What is the target? It is mannose-6-phosphate isomerase from the Terrabacteria group, an enzyme that interconverts mannose-6-phosphate and fructose-6-phosphate; the chain shown may be only one domain of it.

Target sequence: MPGSQQPVVRHRDDVAAVDCPCGQSTRIITAADAASMSLHVTEMVDGEAHLHELADEMYYIIEGEGYVELDGDTHPVRAGSGVYIPAGVTHRGWGGFTAVVIVDPPFDPDDEILVGRRA

What is the binder? It is a 69-residue minibinder made of helices, and this is the version every later change grows from.

Starting binder sequence: QKKRKPTPEEEAELQRRLANLGKMTYKEFRAWLFSDATKFLSKQEKKEIYKRWIRLNPEEMREVMARVR

Where does the binder sit? Its helices 2, 3 and 4 cover a patch of the target with two characters. One is acidic: Glu53, Asp56, Asp104, Asp108, Asp110 and Asp111. The other is largely nonpolar: Ala31, Ala32, Leu54, Ala87, Pro105, Pro106, Phe107 and Pro109. Arg27 adds a positive charge at one side.

How far can the answers be trusted? Structures and outcomes alike are computed, not measured: they are what a structure prediction model expects, and real binding may differ. At each step, one or more swaps are made in the incumbent, the best design so far. Swapped residues are always the binder's.

Describe the change in predicted affinity when F34L and K51Y enter the starting design together. Phe34, in helix 2, lies against the target's Glu53 and Leu54. Lys51, in helix 3, rests on Ser36 and Pro105 and forms a salt bridge with Asp104.

Result: Predicted affinity falls, and the incumbent stays. Leu34 keeps only a marginal touch on Glu53. Tyr51 still rests on Ser36 and Pro105, but it meets Asp104 through a hydrogen bond. A likely reason is that a neutral side chain answers an acid less strongly than lysine does, though the smaller residue at 34 may share the blame.

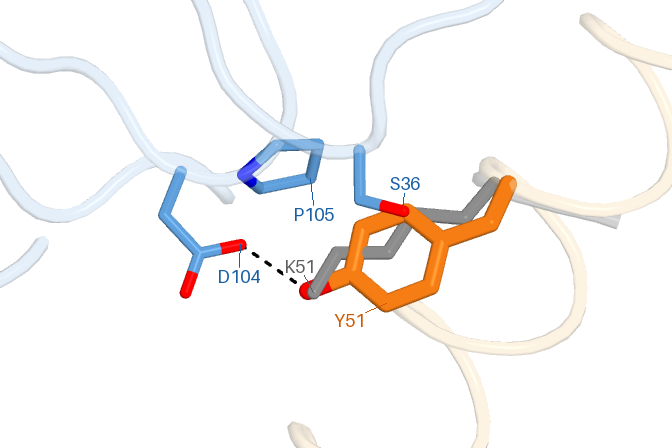
Close-up of K51Y, with the old side chain in gray, the new one in orange and the target's Ser36, Asp104 and Pro105 in blue. These views use one predicted model apiece and draw its polar contacts as dashes; the description keeps to bonds found in a majority of the models.

Were the binder to carry R30W, how would it fare against the target relative to the incumbent? Arg30, in helix 2, forms a salt bridge with the target's Asp108, and its side chain hydrogen-bonds to the backbone of Asp110, which it also lies against.

Result: It is predicted to do better than the incumbent, so R30W is carried forward. Trp30 gives up the salt bridge but hydrogen-bonds to Asp108 and spreads over Asp108, Asp110 and Asp111. The likely gain is the broad surface of the aromatic ring, which touches more of this stretch than arginine did.

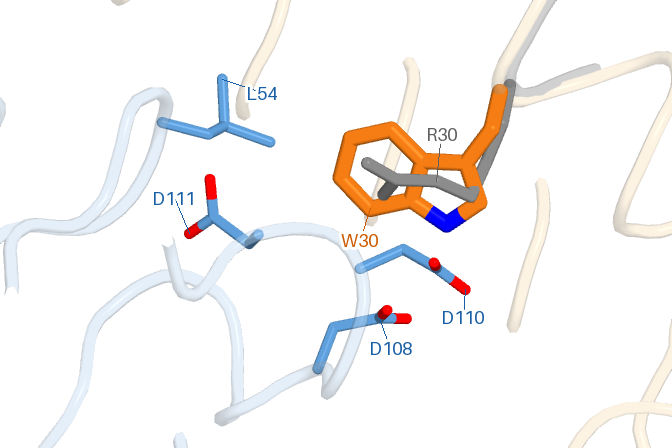
Close-up of R30W with the target's Leu54, Asp108, Asp110 and Asp111.

Would the Y50M variant be preferred over the incumbent for engaging the target? Tyr50, in helix 3, sits against the target's Leu54, Pro105, Pro106 and Asp108, and also hydrogen-bonds to Asp108.

Result: No, the incumbent is predicted to bind far better, and it stays. Met50 still reaches Leu54, Pro105 and Asp108, but the hydrogen bond and the contact with Pro106 are gone. Methionine is greasy enough for the prolines, so the missing polar group is the likelier loss.

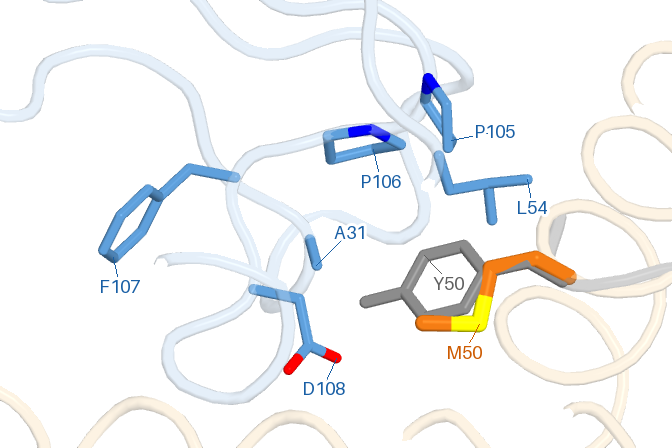
Close-up of Y50M with the target's Ala31, Leu54, Pro105, Pro106, Phe107 and Asp108.

Suppose you plan to introduce K51A and L56K. Lys51 holds the salt bridge to the target's Asp104 and rests on Ser36 and Pro105; Leu56, further along helix 3, only grazes Gly3. What happens to binding?

Result: Binding is predicted to drop sharply, and the incumbent stays. Neither Ala51 nor Lys56 keeps a steady contact with the target, and Arg55 next door loses its touch on Gly3. Alanine is too short and uncharged to replace lysine opposite an acid, which probably matters most, but the two swaps are not separated here.

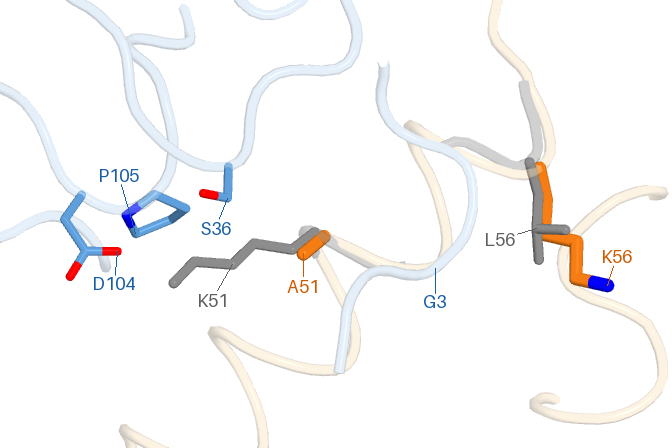
Close-up of K51A and L56K with the target's Gly3, Ser36, Asp104 and Pro105.

Is the pair F34G and K43R likely to strengthen binding? Phe34 lies against the target's Glu53 and Leu54. Lys43, near the start of helix 3, rests on Ala87 in the incumbent.

Result: Yes, that is the prediction, and both swaps are carried forward. Gly34 touches nothing steadily. Arg43 does much more than the lysine: it forms a salt bridge with Asp56, hydrogen-bonds to the backbone of Leu54, and lies against Leu54 and Ala87. Arginine's larger charged group may explain the gain, although what glycine contributes is not isolated.

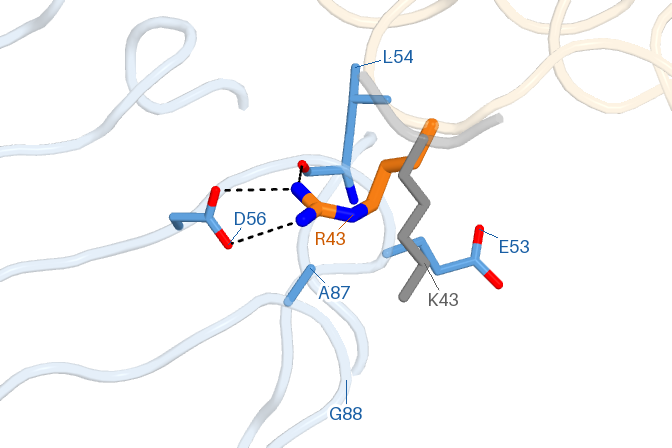
Close-up of K43R with the target's Glu53, Leu54, Asp56, Ala87 and Gly88.

Describe the change in predicted affinity resulting from R17K. Arg17 sits in helix 1 and has no steady contact with the target.

Result: Predicted affinity holds about steady, and the incumbent stays. Lys17 has no steady contact either. A swap that keeps the positive charge, away from the interface, would be expected to change little.

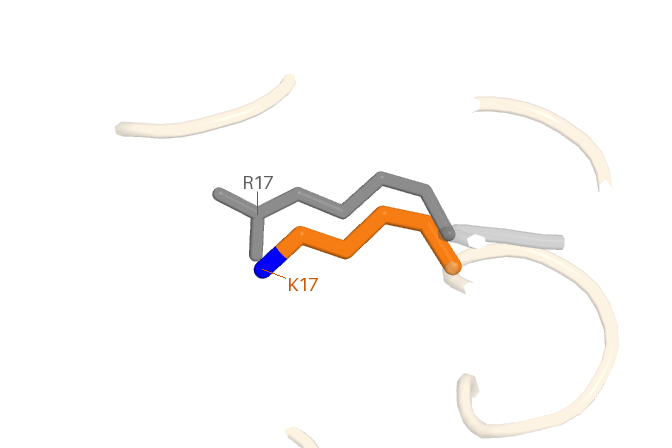
Close-up of R17K, where no target residue is close enough to be drawn.

Were the binder to carry G34M, Q44E and M65L, how would it fare relative to the incumbent? Gly34 and Gln44 have no steady contact with the target, while Met65, in helix 4, rests on Thr30 and Ala32.

Result: It is predicted to be about on par, so the incumbent stays. Met34 now lies against Glu53, and Leu65 keeps Thr30 but not Ala32. Trp30 gains Leu54 and loses its hydrogen bond to Asp108. Glu44 brings a negative charge close to the target's Asp56, a likely repulsion that could offset gains elsewhere.

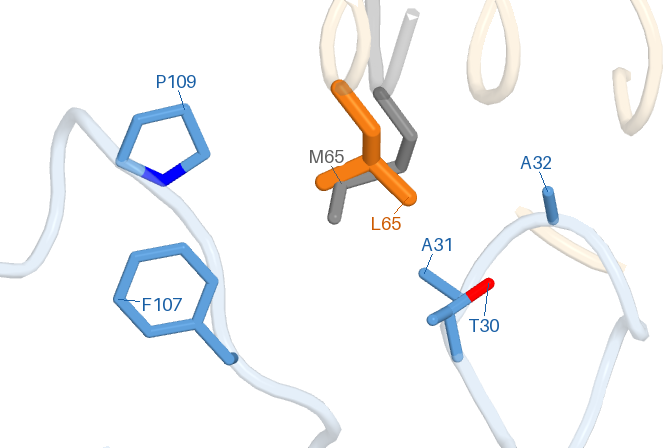
Close-up of M65L with the target's Thr30, Ala31, Ala32, Phe107 and Pro109.

Would the L33I and M65N variant be preferred over the incumbent for engaging the target? Leu33, in helix 2, makes only a faint contact with the target's Leu54, and Met65 rests on Thr30 and Ala32.

Result: No, the incumbent is predicted to bind far better, and it stays. Asn65 hydrogen-bonds to Thr30 but no longer covers Ala32, Ile33 has no steady contact, and Tyr50 loses Leu54 and Pro106. A polar side chain probably suits this nonpolar spot poorly, though L33I may also play a part.

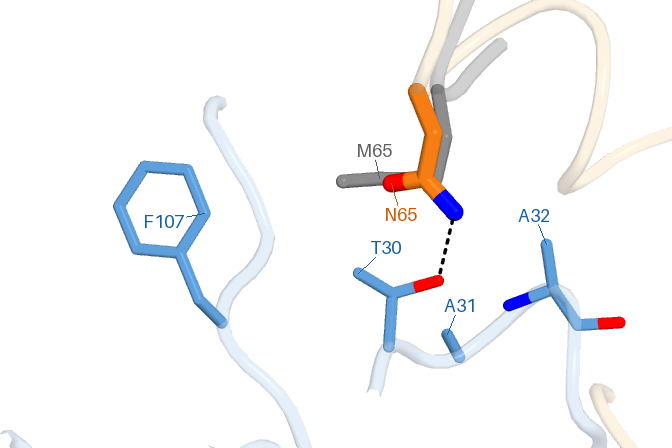
Close-up of M65N with the target's Thr30, Ala31, Ala32 and Phe107.

Suppose you plan to introduce A19K and W30R. Ala19, in helix 1, touches nothing steadily; Trp30 hydrogen-bonds to the target's Asp108 and covers Asp108, Asp110 and Asp111. What happens to binding?

Result: Binding is predicted to decrease, and the incumbent stays. Arg30 recovers the salt bridge with Asp108 and the hydrogen bond to the backbone of Asp110, but Tyr26 loses its packing against both aspartates. Lys19 makes no steady contact. The likely cost is tryptophan's broad surface, in keeping with the earlier R30W step.

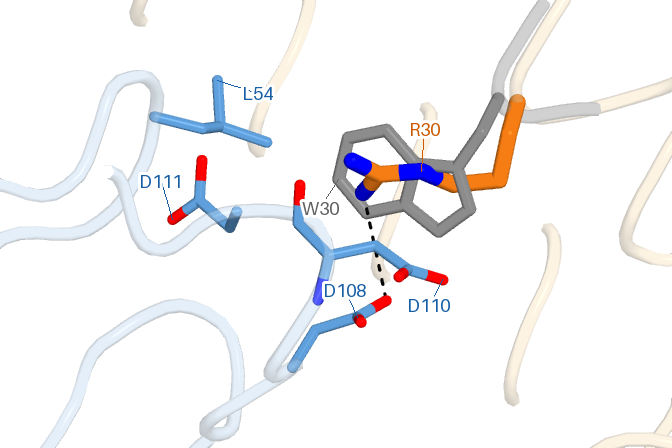
Close-up of W30R with the target's Leu54, Asp108, Asp110 and Asp111.

Is the pair K47I and I54V likely to strengthen binding? Lys47, in helix 3, forms salt bridges with the target's Asp56 and Asp104, hydrogen-bonds to the backbone of Asp104, and lies against Leu54, Asp104 and Pro105. Ile54, one helix turn or so beyond Tyr50, rests on Ala31, Ala34 and Pro106.

Result: No, it is predicted to weaken it, and the incumbent stays. Ile47 keeps only Leu54 and Pro105, and Val54 keeps only Ala31. Losing a positive charge between two acids is the likely main cost, with the smaller valine a possible second one.

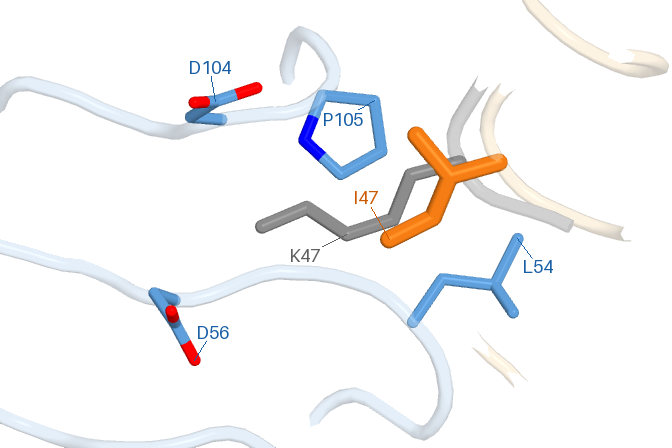
Close-up of K47I with the target's Leu54, Asp56, Asp104 and Pro105.

Describe the change in predicted affinity resulting from Y50F and M61F. Tyr50 hydrogen-bonds to the target's Asp108 and sits against Leu54, Pro105, Pro106 and Asp108. Met61, in helix 4, rests on Ala31.

Result: Predicted affinity falls steeply, and the incumbent stays. The model cannot settle on a reliable placement for this variant, so there are no new contacts to read. Phenylalanine keeps tyrosine's ring but lacks its hydroxyl, which fits the poor result for Y50M; the bulkier residue at 61 could equally be involved.

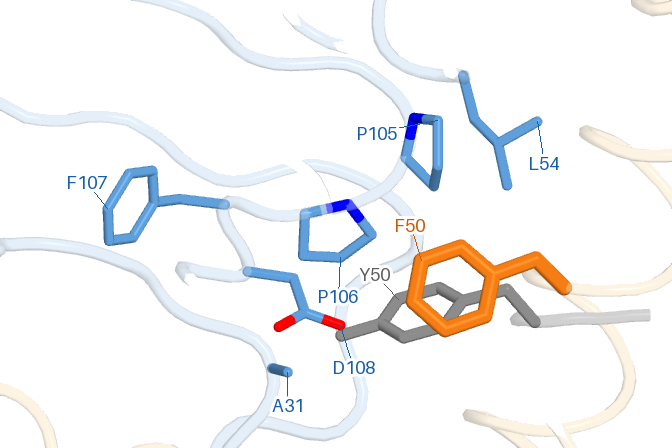
Close-up of Y50F with the target's Ala31, Leu54, Pro105, Pro106, Phe107 and Asp108.

Were the binder to carry M61L and V68I, how would it fare relative to the incumbent? Met61 rests on the target's Ala31. Val68, in the tail after helix 4, makes a backbone hydrogen bond to Arg27 and lies against Arg27, Phe107 and Pro109.

Result: It is predicted to do far worse, and the incumbent stays. Leu61 touches both Ala31 and Ala32, while Ile68 keeps only Pro109. Tyr50 also loses Leu54, and Met65 loses Thr30. Both swaps are mild, and the contacts do not clearly explain so large a drop.

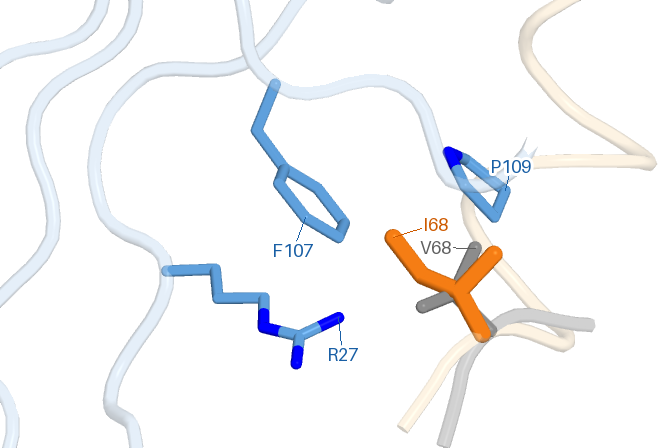
Close-up of V68I with the target's Arg27, Phe107 and Pro109.

Would the variant with K46F, M61V and R69W be preferred over the incumbent for engaging the target? Lys46, in helix 3, just brushes the target's Leu54; Met61 rests on Ala31; Arg69, at the end of the chain, makes a backbone hydrogen bond to Arg27.

Result: No, the incumbent is predicted to bind far better, and it stays. The new residues do find contacts: Phe46 with Leu54, Val61 with Ala31 and Ala32, Trp69 with Arg27 and Phe107. Yet Trp30 loses Asp110 and Asp111, which may be part of the cost. The three swaps cannot be told apart.

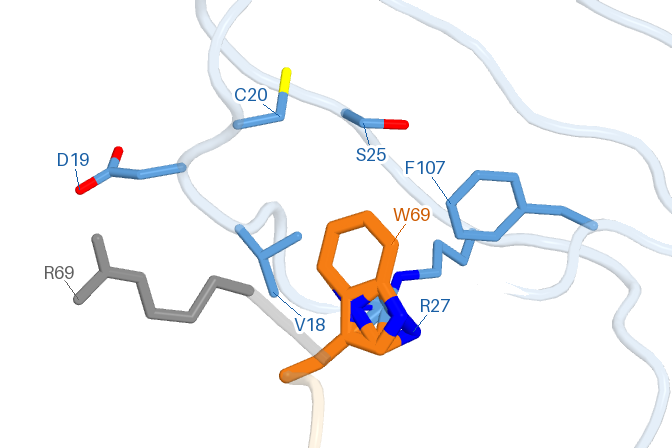
Close-up of R69W with the target's Val18, Asp19, Cys20, Ser25, Arg27 and Phe107.

Suppose you plan to introduce Y26H, W30R and V68L. Tyr26, in helix 2, hydrogen-bonds to the target's Asp108 and Asp110 and lies against both. Trp30 covers Asp108, Asp110 and Asp111 and hydrogen-bonds to Asp108. Val68 touches Arg27, Phe107 and Pro109, with a backbone hydrogen bond to Arg27. What happens to binding?

Result: Binding is predicted to decrease, and the incumbent stays. His26 keeps one hydrogen bond, to Asp108; Arg30 pairs with Asp111 and hydrogen-bonds to the backbone of Asp110; Leu68 loses Phe107 and its backbone bond. Smaller aromatic cover over the aspartates is a likely factor, but no single swap can be blamed.

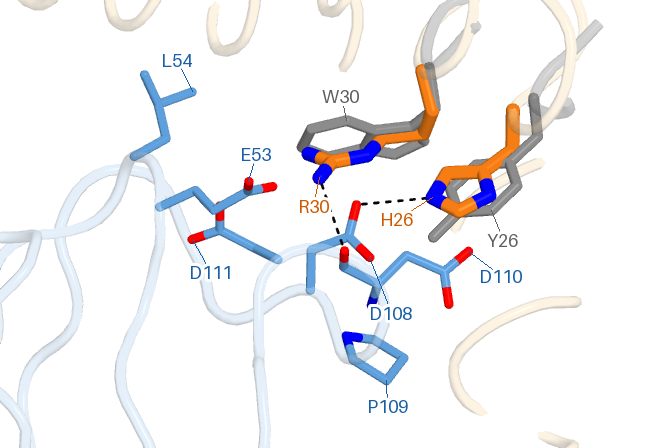
Close-up of W30R and Y26H with the target's Glu53, Leu54, Asp108, Pro109, Asp110 and Asp111.

Is the trio G34M, M65L and V68P likely to strengthen binding? Gly34 has no steady contact. Met65 rests on the target's Thr30 and Ala32, and Val68 touches Arg27, Phe107 and Pro109, with its backbone hydrogen-bonded to Arg27.

Result: Yes, that is the prediction, and all three swaps are carried forward. Met34 lies against Glu53. Leu65 rests on Thr30 and Phe107, and its backbone now hydrogen-bonds to Arg27, while Pro68 touches nothing steadily. Nonpolar leucine against Phe107 is a plausible source of the gain. G34M and M65L were neutral alongside Q44E, so either V68P or the absence of Glu44 may make the difference.

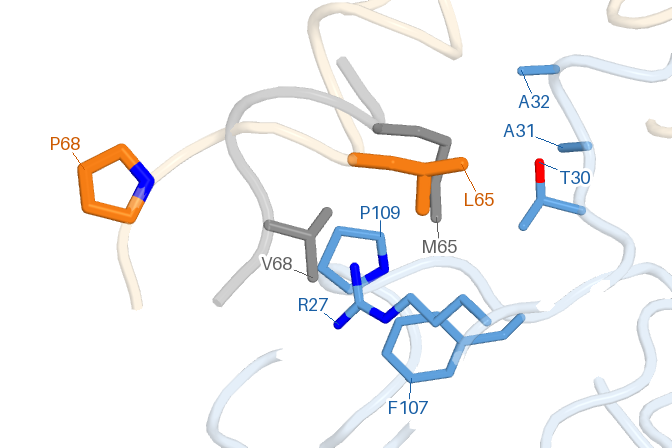
Close-up of M65L and V68P with the target's Arg27, Thr30, Ala31, Ala32, Phe107 and Pro109.

Describe the change in predicted affinity resulting from K47M and K51L. Lys47 forms salt bridges with the target's Asp56 and Asp104 and hydrogen-bonds to the backbone of Asp104; Lys51 forms its own salt bridge with Asp104. Both also rest on Pro105.

Result: Predicted affinity falls steeply, and the incumbent stays. Met47 still lies against Leu54, Asp104 and Pro105, and Leu51 against Ser36, Pro105 and Pro106. Packing is largely kept while every salt bridge at these two positions disappears, so lost charge pairing is the likely reason.

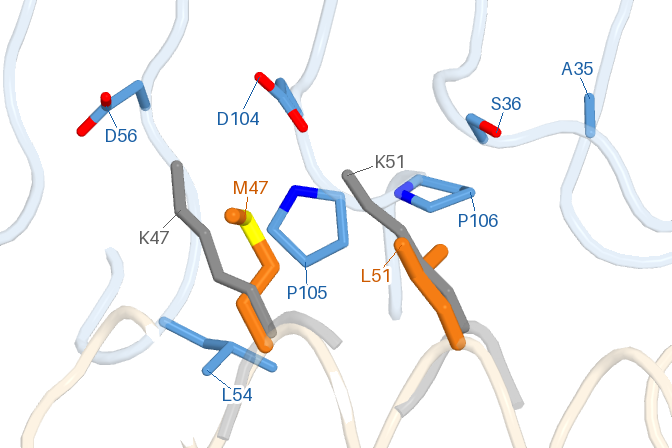
Close-up of K47M and K51L with the target's Ala35, Ser36, Leu54, Asp56, Asp104, Pro105 and Pro106.

Were the binder to carry L65P, how would it fare relative to the incumbent? Leu65, in helix 4, rests on the target's Thr30 and Phe107, and its backbone hydrogen-bonds to Arg27.

Result: It is predicted to do far worse, and the incumbent stays. Pro65 has only a slight contact with Pro109, and Pro58 loses Ala32. Proline tends to disturb a helix, which probably adds to the loss of leucine's contacts.

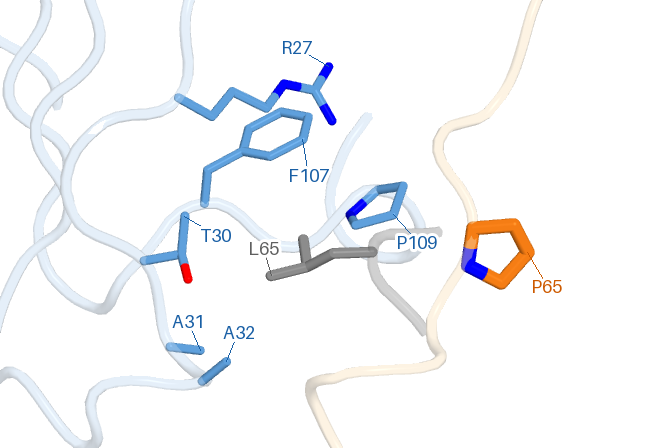
Close-up of L65P with the target's Arg27, Thr30, Ala31, Ala32, Phe107 and Pro109.

Would the R43Y and R55Q variant be preferred over the incumbent for engaging the target? Arg43 forms a salt bridge with the target's Asp56, hydrogen-bonds to the backbone of Leu54, and lies against Leu54 and Ala87. Arg55, later in helix 3, rests on Gly3 and Gln5.

Result: No, the incumbent is predicted to bind better, and it stays. Tyr43 makes only weak contact with Glu53 and Leu54. Gln55 keeps Gln5 and gains a backbone hydrogen bond to Ser4. The lost charge pairing with Asp56 is the likely cost, though R55Q is not tested alone.

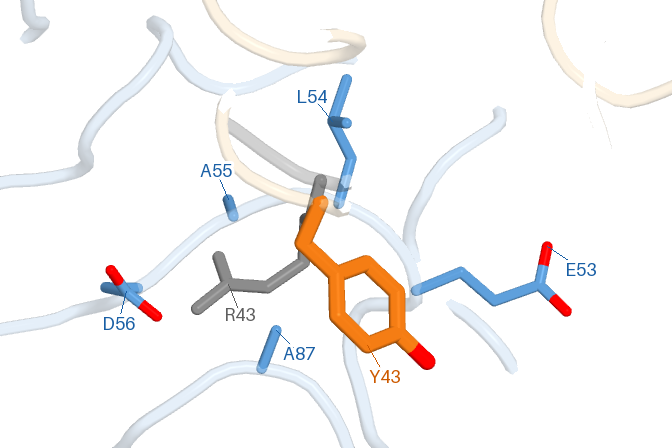
Close-up of R43Y with the target's Glu53, Leu54, Ala55, Asp56 and Ala87.

Which design ends up best? It is the incumbent carrying R30W, K43R, M65L and V68P, with position 34 changed from phenylalanine to glycine and then to methionine. It is predicted to bind far better than the starting design.

Final binder sequence: QKKRKPTPEEEAELQRRLANLGKMTYKEFWAWLMSDATKFLSRQEKKEIYKRWIRLNPEEMREVLARPR

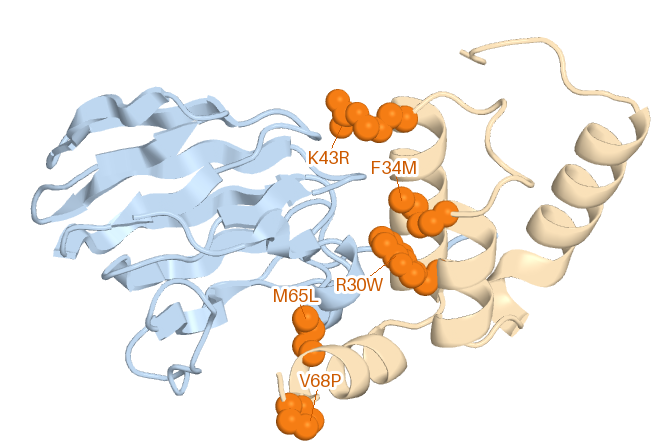
The whole final complex, with the target in pale blue, the binder in pale orange and the side chains that differ from the start as orange spheres.

What does this target want from a binder? Above all, the predictions favor positive charge from helix 3 facing its acids. Lys47 pairs with Asp56 and Asp104, Lys51 with Asp104, and Arg43 with Asp56. Every neutral replacement tried at these positions comes out worse, though always alongside another swap.

At position 50, the predictions favor a side chain that is both aromatic and able to hydrogen-bond. Methionine alone is costly, and phenylalanine fails too, in company with M61F. At position 30, a broad aromatic suits the Asp108 to Asp111 stretch: tryptophan improves on arginine by itself, and both combinations that restore arginine lose. Tyr26 supports the same stretch, but its one replacement, histidine, is never isolated.

In helix 4, position 65 calls for a nonpolar side chain against Thr30 and its neighbors. Leucine is in the best design, methionine also serves, asparagine appears in a losing pair, and proline alone is clearly unfavorable. Met61 is best left in place, since all three of its replacements sit in designs that do far worse, although the cause is uncertain.

Where is there freedom? Position 17 accepts lysine in place of arginine, and position 34 tolerates quite different residues. Position 68 can be proline in the best design, while isoleucine and leucine there appear only in losing combinations. What to avoid is trading helix 3's charges for grease, adding negative charge near Asp56, and putting proline inside helix 4 at position 65.